The starting design is a nanobody that lies against the helices of the LXG domain of a WXG superfamily protein from Bacillaceae. Its binding effects, however reasonable they seem, are predictions on computed structures, and nothing here is measured.

Target: MEKHIHVMKQSVELTDTMIEGLQHIQSLFSEGKMESTMFLFEDIVTAFSSVEGAIQPVMEELSQQDLDNHLQRVRNALEVTVTAYERKQYGKVQEIIQFTLLPQTTSLQQNLETAFQPYILS

Starting design: QVQLQESGGGLVQPGGSLRLSCIASGRTFNIQNYGWFRQVPGKERTFVSGINWDSGTTYYVNSVKGRFTISRDRAKNTVYLQMNSLKPEDTAVYYCAAVDGDTLEYYWGQGTQVTVSS

Here is the predicted structure of the unmutated complex.
Amino acid sequence: MEKHIHVMKQSVELTDTMIEGLQHIQSLFSEGKMESTMFLFEDIVTAFSSVEGAIQPVMEELSQQDLDNHLQRVRNALEVTVTAYERKQYGKVQEIIQFTLLPQTTSLQQNLETAFQPYILS
Amino acid sequence: QVQLQESGGGLVQPGGSLRLSCIASGRTFNIQNYGWFRQVPGKERTFVSGINWDSGTTYYVNSVKGRFTISRDRAKNTVYLQMNSLKPEDTAVYYCAAVDGDTLEYYWGQGTQVTVSS
């Protein structure tokens, strides 16, 4: 369990990084800097892959099936965002981030915190 | 599948207030987020505010923070947008939106006109 506590803390911190990155992309869109956001978005995708890989053993041990649903929702939102970027549909990227991806990432973070809080706050 | 019906739009003077309502019906069980978008004629529809249905967490575009408040009544399947300190720039058709959390399909209402004019 001690090994998992580190992973639990790291996963929550990575979701903070994802949220801050998404908010930064929104700020850059407001400045008209749409094309430069792709590199930041790639970093967010990498951070999410790290969260997925890190918490799989934890979900299995703690029987936290609801977390898998939240992961799938973020993954799906990331995929449609990548598609919109590839098609250079930056208005669609901004819409997906604001209405779907950012809320789903925040929901994932809240559910990770709820699931992990008994172990990481003690 | 999901039907959304807006109400509460109208004409108001700058500095005034309006409360928009959106009643959701149909197959709502997979809808994770509801929100409000607005559209000025000739321009793209843009995000205004959103709410996660389960957690109640809210999201706002910067231009409406502190002036608009989104909320929900889970018993009535209704989402609200309280709009205070209205500006002429807020003039638009306001659409209720819902997104299916699994498929990411968007559902839209018919829209309600908000006009802020002196």

Numbering runs sequentially along each chain. The target's F99 is surrounded by the binder's framework residues F37 and F47 and by A97, V99 and Y106 of CDR3, with Y106 also hydrogen bonding to target E95 and T100. Elsewhere in CDR3, L104 rests on target N76, A77 and V80, and D102 forms a salt bridge with target R73. The binder's Q32 meets target R73 and Q104, and its Y59 lies on target P103.

The first round makes the substitution G35Y in CDR1, and the result is expected to be a much weaker binder. The glycine only grazes target F99, and the tyrosine variant cannot be placed with confidence. There is probably no room for a ring here, and the starting design remains the working design.

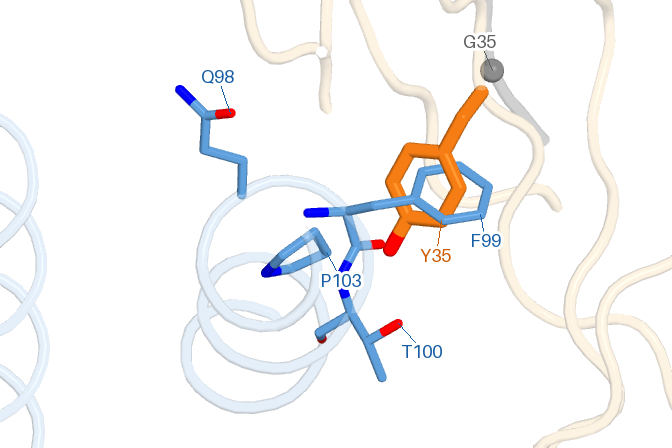
G35Y laid onto the earlier pose near target Q98, F99, T100 and P103, with the old side chain gray, the new one orange and target residues blue. The close-ups each come from a single predicted structure, whose polar contacts are dashed; some don't hold up in repeat predictions, and the text doesn't count them.

With L104G in CDR3, a weaker binder is expected. The leucine covers target N76, A77 and V80, whereas glycine offers no side chain and leaves the pose uncertain. This patch seems to need some nonpolar bulk, so leucine stays.

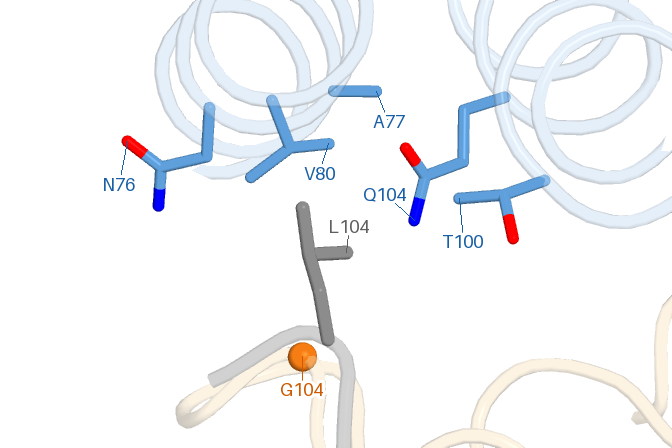
L104G laid onto the earlier pose near target N76, A77 and V80.

A97Q, at the base of CDR3, is expected to make a far weaker binder. Alanine sets its methyl group against target F99, and no reliable pose emerges with glutamine. A longer, polar side chain probably crowds the ring, and the substitution is dropped.

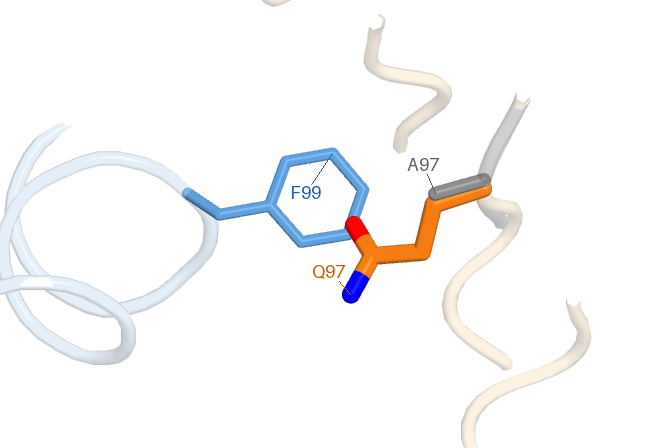
A97Q laid onto the earlier pose beside target F99.

The next round tries G101A in CDR3, and the variant is expected to be a stronger binder. Where glycine merely brushes target R73 and Q104, alanine presses against R73 and makes a backbone hydrogen bond to Q104, although the binder's Q32 loses its contacts with both. The methyl group may add packing while restraining a flexible loop. A101 enters the working design.

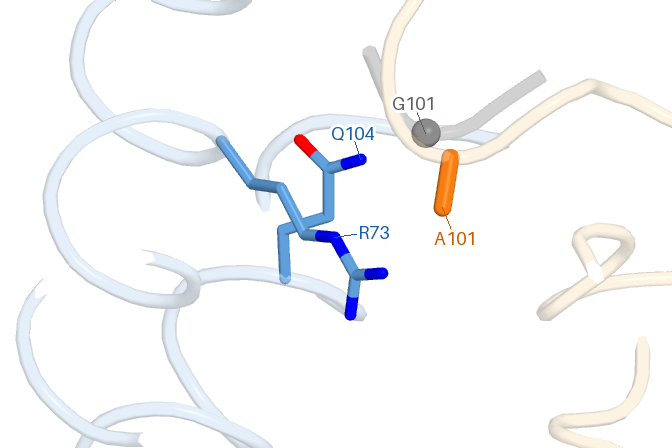
G101A with target R73 and Q104.

D102N, at the neighbouring position, gives what is expected to be a weaker binder. Aspartate has the salt bridge to target R73 and a backbone hydrogen bond to target N76. Neutral asparagine hardly reaches either, and the binder's A101 loses its bond to target Q104. In this version of the loop the charge may help hold things in place, and aspartate is retained.

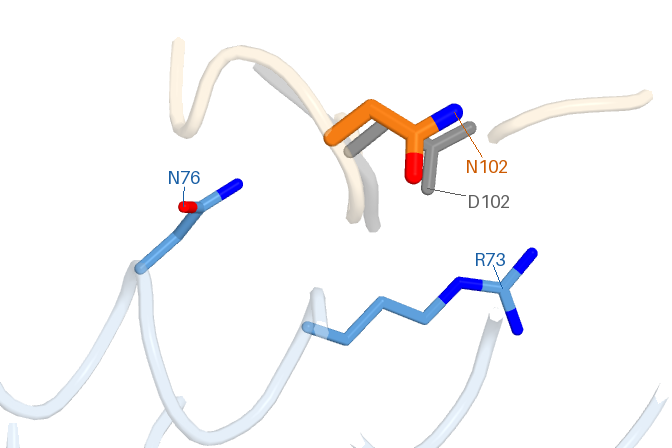
D102N with target R73 and N76.

Together, L104N and Y106Q are expected to yield a much weaker binder. The leucine lies on target N76, A77 and V80, while the tyrosine packs against target E95 and F99 and hydrogen bonds to E95. With both replaced by amides, the binder's position is unresolved. Lost hydrophobic surface is a plausible cause, but the effect cannot be assigned to either substitution, and neither is kept.

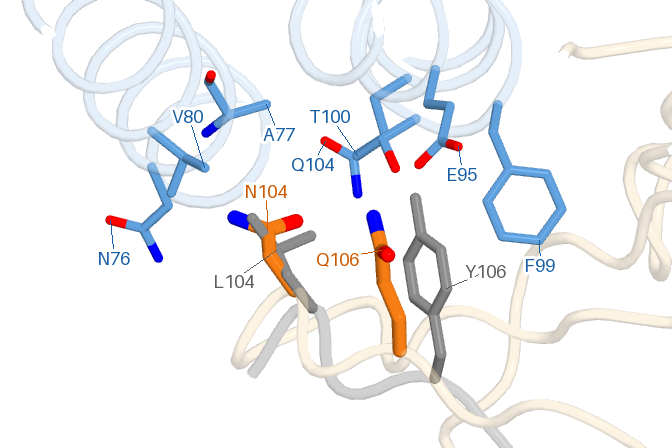
L104N and Y106Q with target N76, A77, V80, E95, F99 and T100.

For G35L, the expectation is a far weaker binder. Glycine's light touch on target F99 gives way to a complex with no dependable pose. Leucine would ordinarily suit an aromatic neighbour, so its size is the likelier obstacle, and glycine remains.

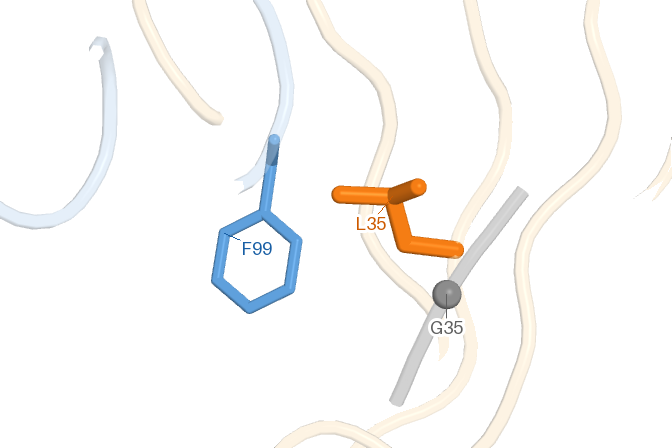
G35L beside target F99.

Y106F is expected to be a much weaker binder. Phenylalanine preserves the ring that lies against target E95 and F99 but lacks the hydroxyl that bonds to E95, and the variant has no convincing placement. This suggests that the position needs a hydrogen-bonding group, and tyrosine stays.

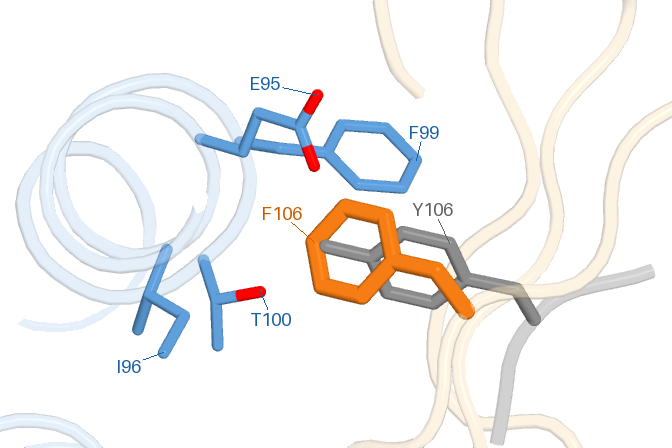
Y106F with target E95, I96, F99 and T100.

L104V is expected to make a much stronger binder. Valine keeps leucine's packing on target N76 and V80 but gives up A77. Meanwhile the binder's N33 comes to rest on target F99, and its Y106 switches its hydrogen bond from target E95 to T100. A shorter, still nonpolar side chain may let the whole face settle more comfortably. V104 is carried forward.

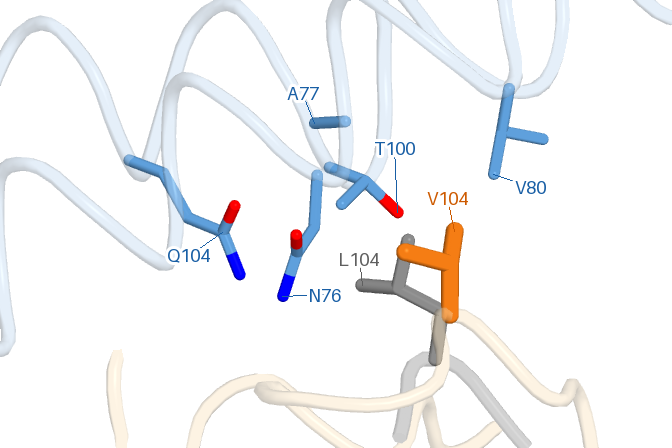
L104V with target N76, A77, V80, T100 and Q104.

When D102N is tried on this valine-bearing design, it is expected to be neither a stronger nor a weaker binder. The salt bridge to target R73 disappears, but this time the backbone bond to target N76 survives. The value of the charge apparently depends on the surrounding loop. The working design keeps aspartate.

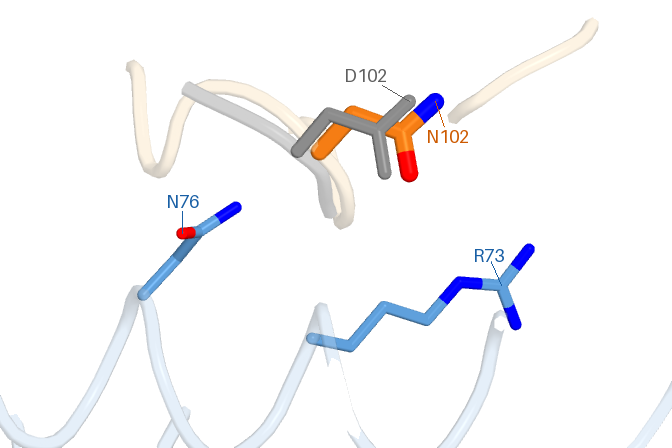
D102N with target R73 and N76.

A far weaker binder is expected from V104R. Valine sits compactly on target N76 and V80, while the arginine variant finds no clear pose. A long, charged side chain probably fits poorly where a small hydrocarbon serves, and it is not adopted.

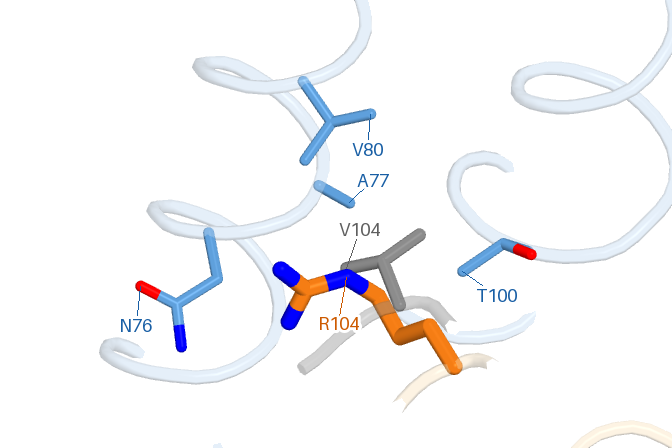
V104R with target N76, A77, V80 and T100.

Y59F, in CDR2, is expected to be a stronger binder. Tyrosine packs only against target P103, whereas phenylalanine also reaches target L102 and T106. Unlike the hydroxyl of the binder's Y106, this one has no hydrogen bond to the target, and removing it may let the ring nestle into a largely nonpolar patch. F59 joins the working design.

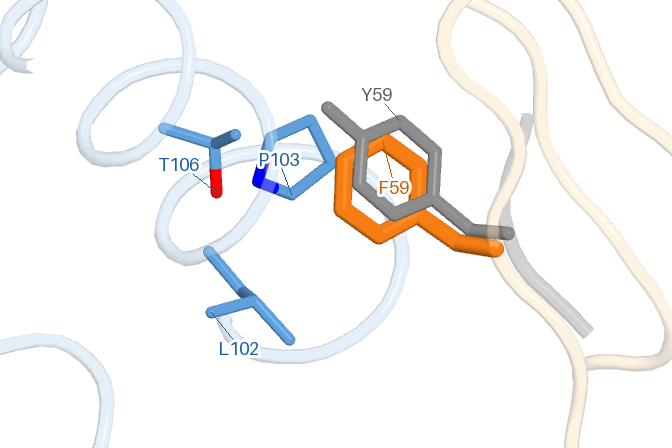
Y59F with target L102, P103 and T106.

With G35I, the design is expected to be a much weaker binder. Isoleucine replaces the glycine that skims target F99, and the pose is again in doubt. Aromatic and aliphatic replacements now agree, which points to a lack of space, and glycine is kept.

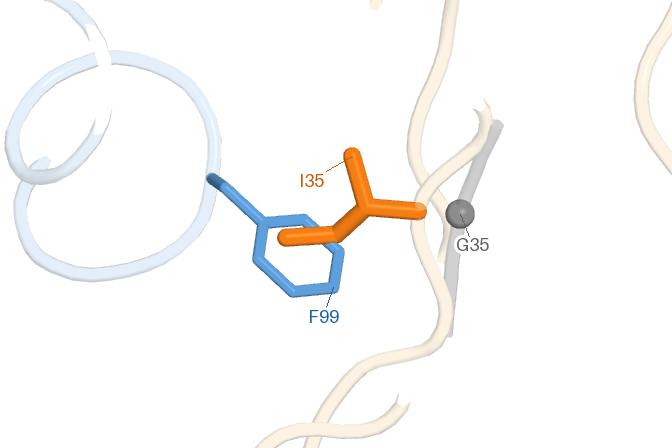
G35I laid onto the earlier pose beside target F99.

Q32D, in CDR1, is expected to be about as strong a binder as the working design. Glutamine by now packs against and hydrogen bonds to target R73, while aspartate bonds to target Q104 instead. The binder's Y106 gains contacts with target I96 and the backbone of E95, but its D102 loses the salt bridge to R73. The gains and losses may cancel, and glutamine stays.

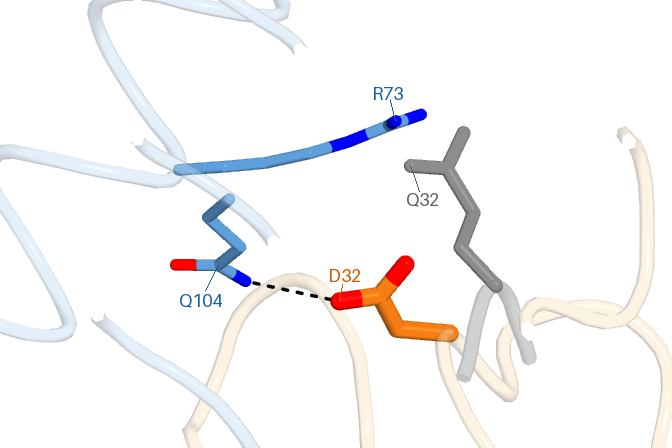
Q32D with target R73 and Q104.

Combining N33I with D102N gives a design expected to be a stronger binder. In CDR1, asparagine is only marginally in contact with target F99, P103 and Q104, but isoleucine packs against them all. N102 trades the salt bridge for a hydrogen bond and packing with target R73, and keeps the backbone bond to target N76. The binder's N52 also gains packing and a hydrogen bond to the backbone of target P103, and its A101 meets target Q104. Since D102N alone brought no benefit earlier, isoleucine's nonpolar packing is the likelier source of the gain, though it is never tested alone. Both substitutions are carried forward.

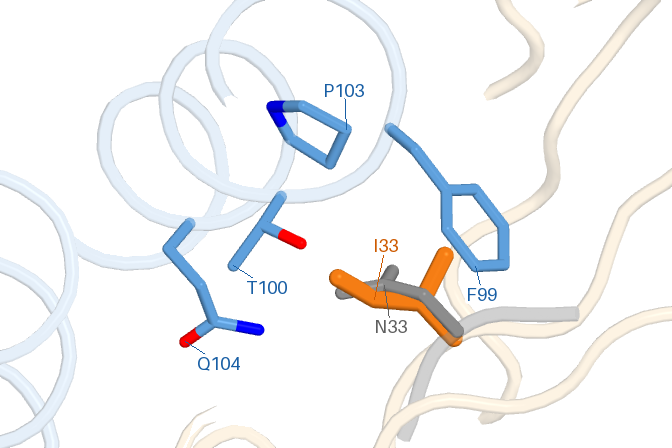
N33I with target F99, T100, P103 and Q104.

Y106N is expected to be an equally strong binder, or nearly so. Tyrosine packs on target E95 and F99 and bonds to target T100, while asparagine bonds to E95 and still touches F99. The binder's V99, A101 and V104 gain contacts with target T100, N76 and A77 respectively, but the contacts that N52 and A101 gained in the previous round are lost. Set beside Y106F, this suggests that a polar group matters more here than the ring. Tyrosine is retained.

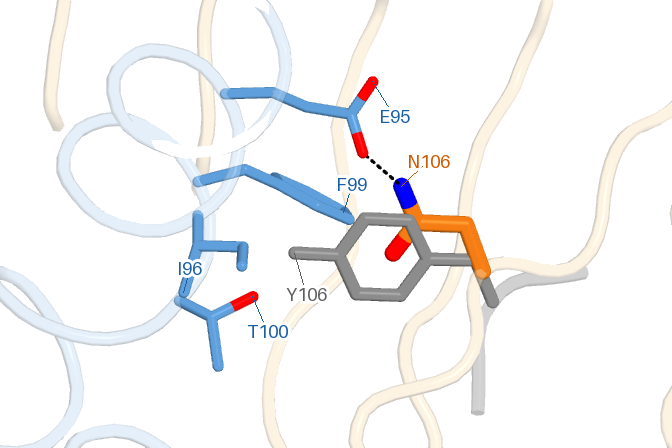
Y106N with target E95, I96, F99 and T100.

The best design overall carries N33I, Y59F, G101A, D102N and L104V. It has a confidently modelled interface and is expected to be a much stronger binder than the starting design.

Final design: QVQLQESGGGLVQPGGSLRLSCIASGRTFNIQIYGWFRQVPGKERTFVSGINWDSGTTFYVNSVKGRFTISRDRAKNTVYLQMNSLKPEDTAVYYCAAVDANTVEYYWGQGTQVTVSS

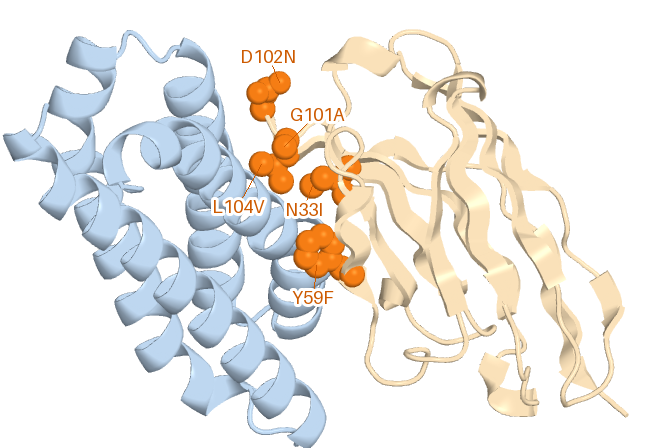
The whole final complex, with the target pale blue, the binder pale orange and the side chains that differ from the start as orange spheres.

The predictions favor a binder that encloses target F99 with nonpolar side chains, here I33, F37, F47, A97 and V99, while keeping glycine at binder position 35 and a small residue at 97. They favor phenylalanine at 59 against target L102, P103 and T106, a compact valine at 104 against target N76 and V80, and alanine at 101 beside target R73. Binder position 106 appears to need a hydrogen bond to target E95 or T100, which tyrosine or asparagine can supply. At 102, either aspartate or asparagine can serve, depending on context, provided the backbone bond to target N76 holds. The substitutions to avoid are bulky residues at 35, glutamine at 97, glycine or arginine at 104, and phenylalanine at 106.